# Fitting an antibody to a Legionella histidine kinase

This site on a Legionella histidine kinase posed a mixed chemical problem. Its helices, strands and loops placed charged side chains, polar groups and hydrophobic patches close together, and an antibody Fv had to compensate for the water it displaced from each. All structures and outcomes here were computed, so experiments might show something different.

Target sequence: MADINEMELMIRETLDYFRDINNEEKPQRFDLVALLSSLKEDALELNYEVSFNSDCPKLVYYGSVNLLKRAFSNLINNAAHYGVKAAIQLQCLPKQIEITITDQGPGLSTTDLEHVFLPFYRGENSRSRNTGGTGLGLTIAQEILQMHQGNIVLSNLMERGLKVIVTLPIKPLQ

Starting antibody: VH: EVQLVQSGAEVKKPGSSVKVSCKASGYSISIYAVHWVRQAPGQSLEWIGYINNMFGLEDYNQKFKNRATLTVDNPTNTAYMELSSLRSEDTAFYYCVNWRFIGSYWGQGTLVTVSS VL: DIQLTQSPSTLSASVGDRVTITCRASESVSYSSNHFLTWFQQKPGKAPKLLMYAASILASGVPSRFSGSGSGTEFTLTISSLQPDDFATYYCQQNFHYPRSFGQGTKVEVK

Predicted complex (target, then binder):
């Protein structure tokens, strides 16, 4: 009973968050390379080991800057939390962009990989509600990416670590 | 609560056009893509296309690309699907859909009947 | 384009029966353990209702007698003990590539 009420409150707070941001934010053109670079620098200031590489020096993207910042921050912080080192790669493809975030941690079990995007899902190594580990960080990131017609998938790397792949469609500029 | 309410049933002649409306409540229609799907009586579902008006994105099933037009009117919080050059095989229920990761929200459907 | 083929097309069953519906994709709709296959339930005169996404994850409010499995090109929906409310048509749908596509449906009807 208490858990059900708590879940309903968290779902409502998540929906209110998106409503409040989108009511006031208009999409804009911005440099996605600069955004990702800024997020890497923020992570470094928090003593995480993070690198960023891009195959294009600048990428003008049309989207909700604050929402995308929240989505990528959630993903980068998770990578840093699970691994000793996180690496962000941006690849500019003809019809989409691909952002890959890898870490050097233990990866996720097959069960966790299948369920990690569920609201309130907690993996075997996550127990805390007070660290942003309510099970909503990846759900929020996925929702923001879906708003931008993007996609997100996870897989374990061969030796060790988790790989997160984000794709976002590119709209031709006129 | 998220809700999609569509315009009423229509009877059209071959060669004409139909414009189905889909009014959203509980959220701004532009934030998520609006998908359109149709279902001929007794048949399976067929994806027509989507429009994400906030980010200027749209895509169409090739089958409908030259006949279907998807639009959004932000002031009325309403999406529209227009299908031109109607044929009898276009007789179907037409649905607007908000597909989210944690759920999907469907309009009630609009029957479009194309007959002489 | 990815085609989805369901089997059987029609299934006659009684309350309490175990029901299994198969969906086969013309090409993989999975990346690693991420499955882009959705199941819908539709009753006559109603819009489809989300039943299950990511091949195996129940939508909110869906009873636990429903389960899903599969990967790549082969997926199944199972109803462990059919209830009166479960007589409906079931569709699989893929969201791996555009255009999105649906199976032709499986009608589960009273024996």
């Amino acid at each position: 009973m208490a858990d059900i009420n708590e879940m309903e409150l968290m779902i409502r707070e998540t929906l209110d968050y998106f409503r409040d941001i989108n009511n006031e934010e208009k999409p804009q053109r911005f440099d996605l390379v600069a955004l990702l670079s800024s997020l890497k620098e923020d992570a470094l200031e928090l003593n995480y080991e993070v690198s960023f590489n891009s195959d294009c020096p600048k990428l003008v993207y049309y989207g909700s800057v604050n929402l995308l910042k929240r989505a990528f921050s959630n993903l980068i912080n998770n990578a840093a939390h699970y691994g000793v080192k996180a690496a962000i790669q941006l690849q500019c493809l003809p019809k989409q962009i691909e952002i890959t975030i890898t870490d050097q941690g233990p990866g996720l079990s097959t069960t966790d990989l299948e369920h990690v995007f569920l609201p309130f899902y907690r993996g075997e190594n996550s127990r805390s509600r007070n660290t942003g580990g309510t099970g909503l960080g990846l759900t929020i990131a996925q929702e923001i990416l879906q708003m931008h017609q993007g996609n997100i998938v996870l897989s374990n790397l061969m030796e060790r670590g988790l790989k997160v792949i984000v794709t976002l469609p590119i709209k031709p500029l006129q | 609560e998220v809700q999609l309410v569509q315009s009423g049933a229509e009877v059209k002649k071959p060669g004409s056009s139909v414009k189905v409306s889909c009014k959203a409540s509980g959220y701004s229609i532009s934030i998520y893509a609006v998908h359109w799907v149709r279902q001929a009586p007794g048949q399976s579902l067929e994806w027509i296309g989507y429009i994400n008006n906030m980010f200027g994105l749209e895509d169409y099933n090739q089958k409908f690309k030259n006949r279907a037009t998807l639009t959004v009117d932000n002031p009325t919080n309403t999406a529209y699907m227009e299908l031109s050059s109607l044929r009898s095989e276009d007789t179907a229920f037409y649905y607007c859909v908000n597909w989210r990761f944690i759920g999907s929200y469907w309009g009630q459907g609009t029957l479009v009947t194309v007959s002489s | 384009d990815i085609q989805l083929t369901q089997s059987p097309s029609t299934l006659s069953a009684s309350v309490g029966d175990r029901v299994t519906i198969t969906c086969r994709a013309s090409e993989s709709v999975s990346y690693s353990s991420n499955h882009f296959l959705t199941w819908f339930q539709q009753k006559p005169g109603k819009a489809p209702k989300l039943l299950m996404y990511a091949a195996s994850i129940l939508a909110s409010g869906v009873p636990s007698r429903f389960s899903g499995s599969g990967s790549g090109t082969e997926f199944t929906l199972t109803i462990s003990s059919l209830q009166p409310d479960d007589f409906a048509t079931y569709y699989c749908q893929q969201n791996f590539h555009y255009p999105r596509s649906f199976g032709q449906g499986t009608k589960v009807e009273v024996k």

Numbering runs sequentially along each chain. Each design was made from, and compared with, the best one so far, called the parent sequence.

## 1. Light-chain Y98M

Light-chain Y98, in CDR-L3, only grazed target Q149. When Y98M was introduced, the predicted complex was much weaker.

The variant could not be placed reliably on the target. So slight a contact hardly explained the loss, though the ring may have supported the antibody's own loops.

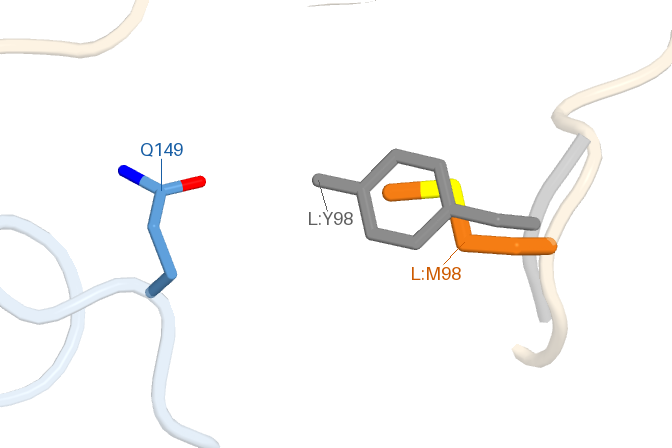
Light-chain Y98M near target Q149, with the old side chain gray, the new one orange and the target's residues blue. The close-ups each come from a single predicted structure, whose polar contacts are dashed; the text goes by what most predictions agree on, which may be fewer bonds.

## 2. Heavy-chain Y32D

Heavy-chain Y32, in CDR-H1, hydrogen-bonded to target E143 and rested against E143 and M147. The predicted outcome of Y32D was a large loss of binding.

No dependable binding arrangement emerged. In this background, aspartate may have sacrificed the ring's packing while bringing a negative charge near E143.

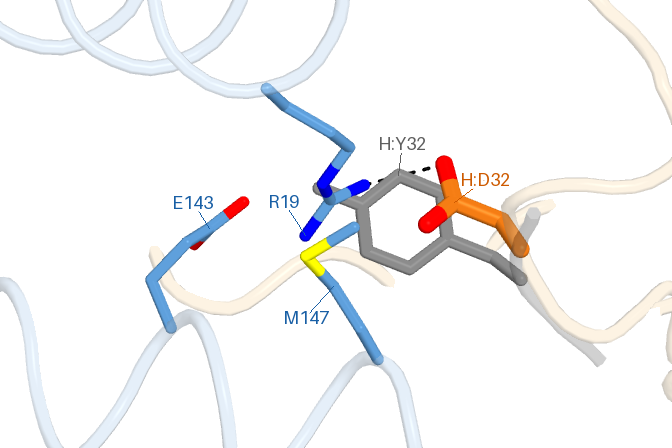
Heavy-chain Y32D with target R19, E143 and M147.

## 3. Light-chain N34Q

Light-chain N34, in CDR-L1, touched target V153 and hydrogen-bonded to the backbone of L154. With N34Q, predicted affinity increased, and this design became the parent sequence.

Glutamine kept both contacts and added a hydrogen bond to the target's I152 backbone. Nearby, light-chain Y31 gained packing against target L154 and S155 and a hydrogen bond to S155. The extra methylene probably let the amide reach two backbone sites on the strand.

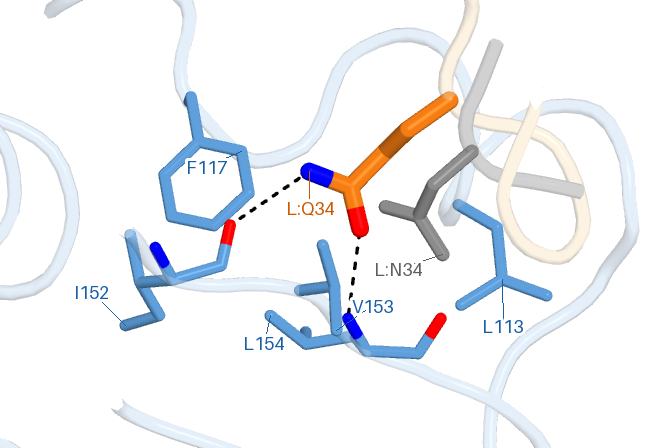
Light-chain N34Q with target I152, V153 and L154.

## 4. Light-chain S32Y

Light-chain S32, in CDR-L1, hydrogen-bonded to the target's L154 backbone and touched S155. In the model, S32Y rendered the antibody far less sticky toward the target.

Tyrosine lay against target S155 and I165 but lacked the hydrogen bond, and light-chain Y31 lost its newly gained contacts. The bulky ring probably disturbed a closely fitted loop.

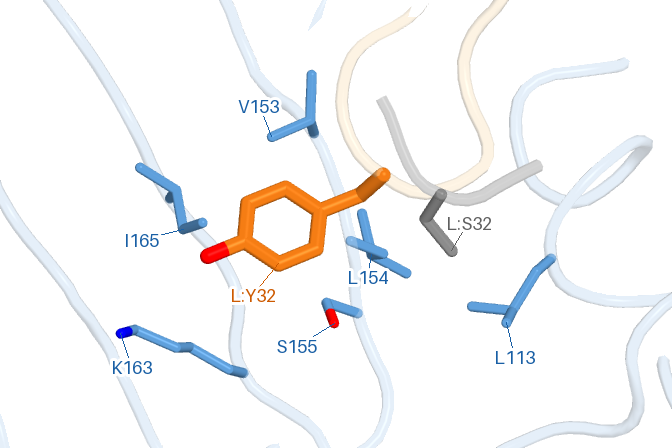
Light-chain S32Y with target L154, S155 and I165.

## 5. Heavy-chain M54R

Heavy-chain M54, in CDR-H2, touched only P27, in a target loop. Once M54R was introduced, the modelled interaction strengthened, and the replacement was carried forward.

Arginine retained that contact, lay against target N22 and N23, and hydrogen-bonded to the backbones of N22 and E25. Heavy-chain S28 and I31 also gained contacts with target N23 and R19, respectively. Arginine likely suited the spot because its stem could pack like methionine while its tip donated hydrogen bonds to carbonyls.

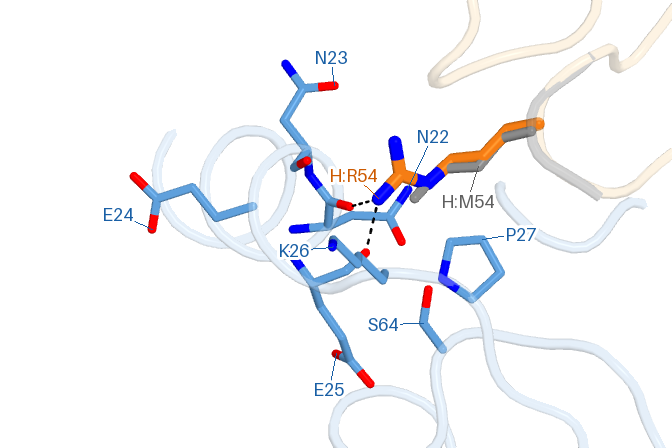
Heavy-chain M54R with target N22, N23, E25 and P27.

## 6. Heavy-chain R54F

Heavy-chain R54 now linked target N22, N23, E25 and P27. When R54F was introduced, the computed complex was weaker, so arginine stayed.

Phenylalanine leaned on target K26 and P27, but the backbone hydrogen bonds disappeared, as did those from heavy-chain S28 and N52 to target N23 and Q149. Packing alone apparently could not replace the polar network.

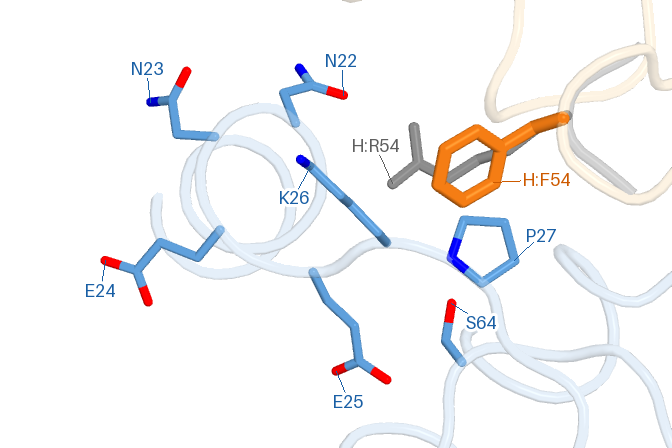
Heavy-chain R54F with target N22, E25, K26 and P27.

## 7. Heavy-chain G56E and light-chain F36T

Heavy-chain G56, in CDR-H2, brushed target K171, while light-chain F36, in CDR-L1, rested on target V153. The predicted outcome of G56E with F36T was no real change in binding, and the parent sequence was kept.

Glutamate reached target Y62, whereas threonine made no lasting contact and light-chain Q34 lost its bond to target I152. A gain and a loss may have cancelled, but this pair could not establish that.

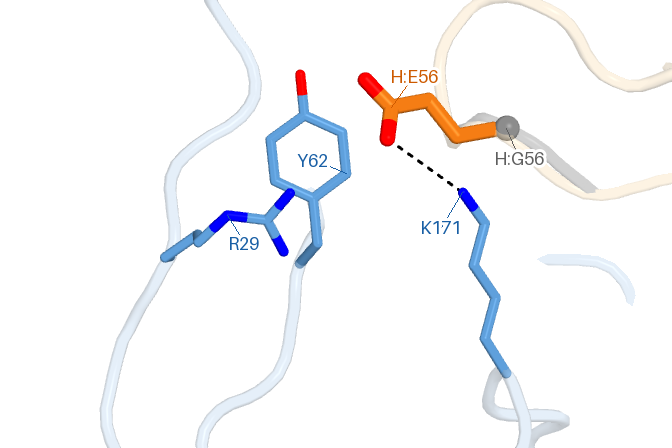
Heavy-chain G56E with target R29, Y62 and K171.

## 8. Heavy-chain Y32R and N52F

Heavy-chain Y32 still met target E143 and M147, and heavy-chain N52, in CDR-H2, hydrogen-bonded to target Q149 and the M147 backbone. With Y32R and N52F, predicted affinity fell far below that of the parent sequence.

The complex was too uncertain to reveal new contacts. Phenylalanine could not have supplied asparagine's side-chain hydrogen bonds, but either replacement might have caused the loss.

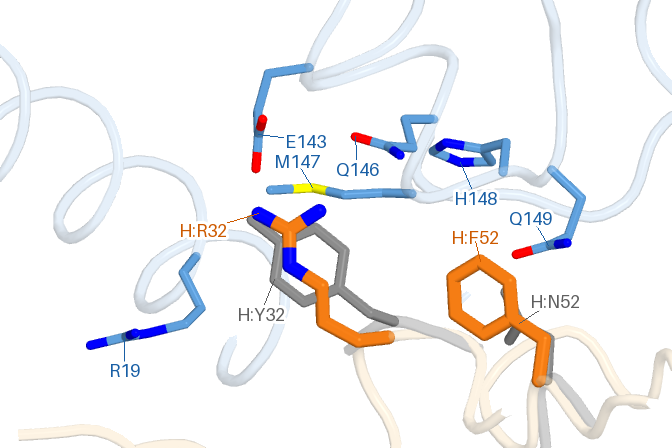
Heavy-chain Y32R and N52F laid onto the earlier design's pose, with target E143, M147 and Q149.

## 9. Heavy-chain R54M and L57N

Heavy-chain R54 bonded to the target backbone at N22 and E25, and its CDR-H2 neighbour L57 lay against target Q149. Together, R54M and L57N rendered the modelled antibody much less sticky.

Methionine kept only the contact with target P27, while asparagine still touched Q149. Undoing design 5 probably explained part of the loss; the cost of making position 57 polar was not isolated.

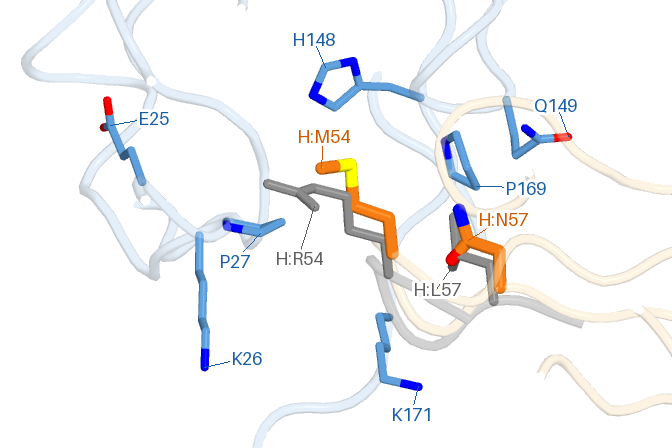
Heavy-chain R54M and L57N with target E25, P27 and Q149.

## 10. Heavy-chain Y27W

Heavy-chain Y27, in CDR-H1, rested against target R19. Once Y27W was introduced, the predicted interaction persisted at about the same strength, and tyrosine was retained.

Tryptophan found no consistent partner, and a few other contacts lapsed, including the bond from heavy-chain S28 to target N23. These contacts seemingly contributed little.

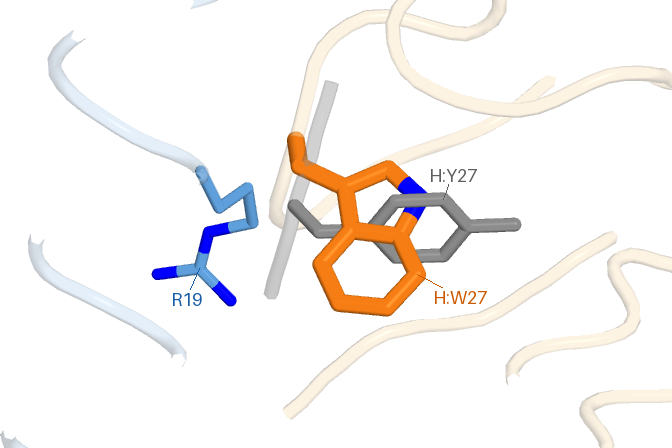
Heavy-chain Y27W with target R19.

## 11. Heavy-chain Y32D and G56E

Heavy-chain Y32 engaged target E143 and M147, while heavy-chain G56 scarcely reached target K171. When Y32D and G56E were introduced together, the predicted complex was tighter, and both entered the parent sequence.

Aspartate formed a salt bridge with target R19 and a hydrogen bond to Q149, and glutamate lay against target Y62. Heavy-chain R54 gained a bond to target S64, although heavy-chain F101 lost its backbone bond to target Q146.

Y32D had fared very poorly in design 2, but it now had heavy-chain R54 and E56 and light-chain Q34 for company. This background may have positioned aspartate to pair with the target's arginine.

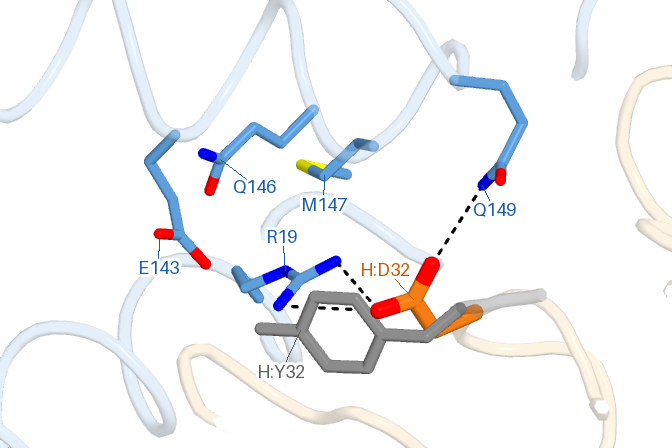
Heavy-chain Y32D with target R19, E143, M147 and Q149.

## 12. Heavy-chain R54E and light-chain Y31R

Heavy-chain R54 hydrogen-bonded to target N22, N23, E25 and S64, while light-chain Y31, in CDR-L1, covered target V153 through S155. The computed outcome of R54E with Y31R was a large loss of binding.

No trustworthy placement was found. Glutamate could not donate arginine's hydrogen bonds, and the strand lost its aromatic partner, so either replacement or both may have been responsible.

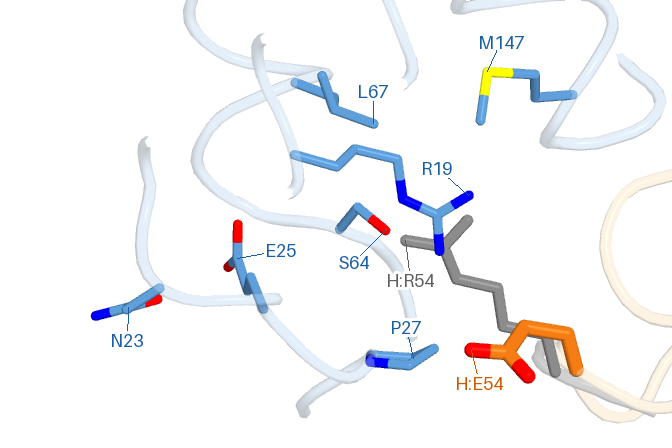
Heavy-chain R54E with target N23, E25, P27 and S64.

## 13. Light-chain S60H

Light-chain S60, in CDR-L2, skimmed target E8, L9 and R12. With S60H, predicted affinity roughly matched that of the parent sequence, which stayed in place.

Histidine settled against target L9, while heavy-chain I102 lost contact with target R12. One peripheral contact seemed to have been traded for another.

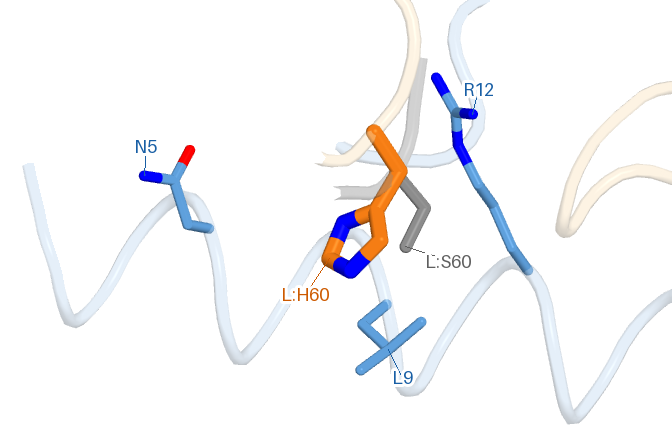
Light-chain S60H with target N5, L9 and R12.

## 14. Heavy-chain E56G

Heavy-chain E56 lay against Y62, on a target strand. Once E56G was introduced, the modelled interaction weakened, so glutamate remained.

Glycine merely brushed target K171, and contacts from heavy-chain I31 to target D20 and light-chain S33 to target E114 vanished. This reversal isolated a benefit of glutamate in this background, perhaps from packing or a less flexible loop, since it showed no salt bridge.

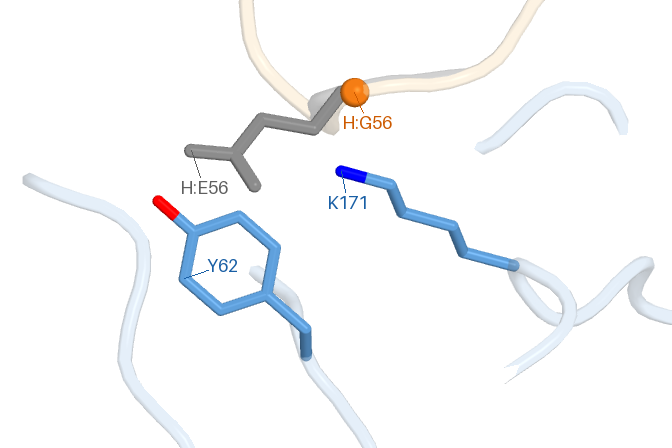
Heavy-chain E56G with target Y62 and K171.

## What this target wanted

Design 11 was the best overall, with far better predicted binding than the start. It carried light-chain N34Q and heavy-chain Y32D, M54R and G56E.

Final antibody: VH: EVQLVQSGAEVKKPGSSVKVSCKASGYSISIDAVHWVRQAPGQSLEWIGYINNRFELEDYNQKFKNRATLTVDNPTNTAYMELSSLRSEDTAFYYCVNWRFIGSYWGQGTLVTVSS VL: DIQLTQSPSTLSASVGDRVTITCRASESVSYSSQHFLTWFQQKPGKAPKLLMYAASILASGVPSRFSGSGSGTEFTLTISSLQPDDFATYYCQQNFHYPRSFGQGTKVEVK

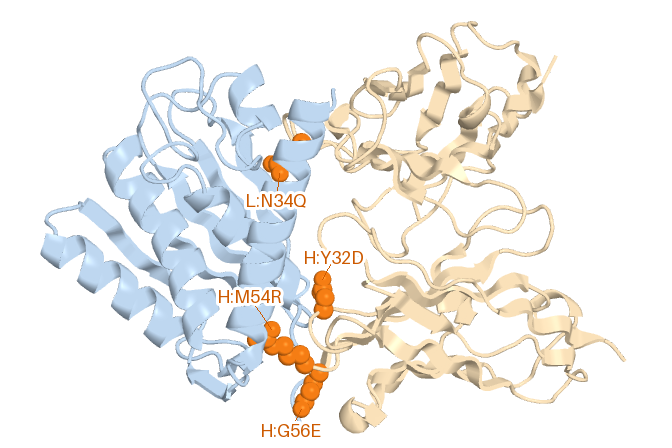
The whole final complex, with the target pale blue, the antibody pale orange and the side chains that differ from the start as orange spheres.

On the light chain, the predictions favored a close fit to the target's I152 to S155 strand: glutamine at 34 to reach the backbone, a small hydrogen-bonding serine at 32, and probably tyrosine at 31.

On the heavy chain, they favored arginine at 54 for both packing and hydrogen bonds, and glutamate at 56 against target Y62. Aspartate at 32 paired with target R19, but was accommodated only alongside the other replacements. Heavy-chain N52, F55 and L57 covered the target's M147 to Q149 segment, and heavy-chain R100 formed a salt bridge with target D16, though none of these four was tested alone.

The predictions argued against tyrosine's bulk at light-chain 32, methionine at light-chain 98 and purely hydrophobic side chains at heavy-chain 54. Larger residues at heavy-chain 27 and light-chain 60 offered no clear gain. They also favored revisiting a rejected replacement once its surroundings had changed.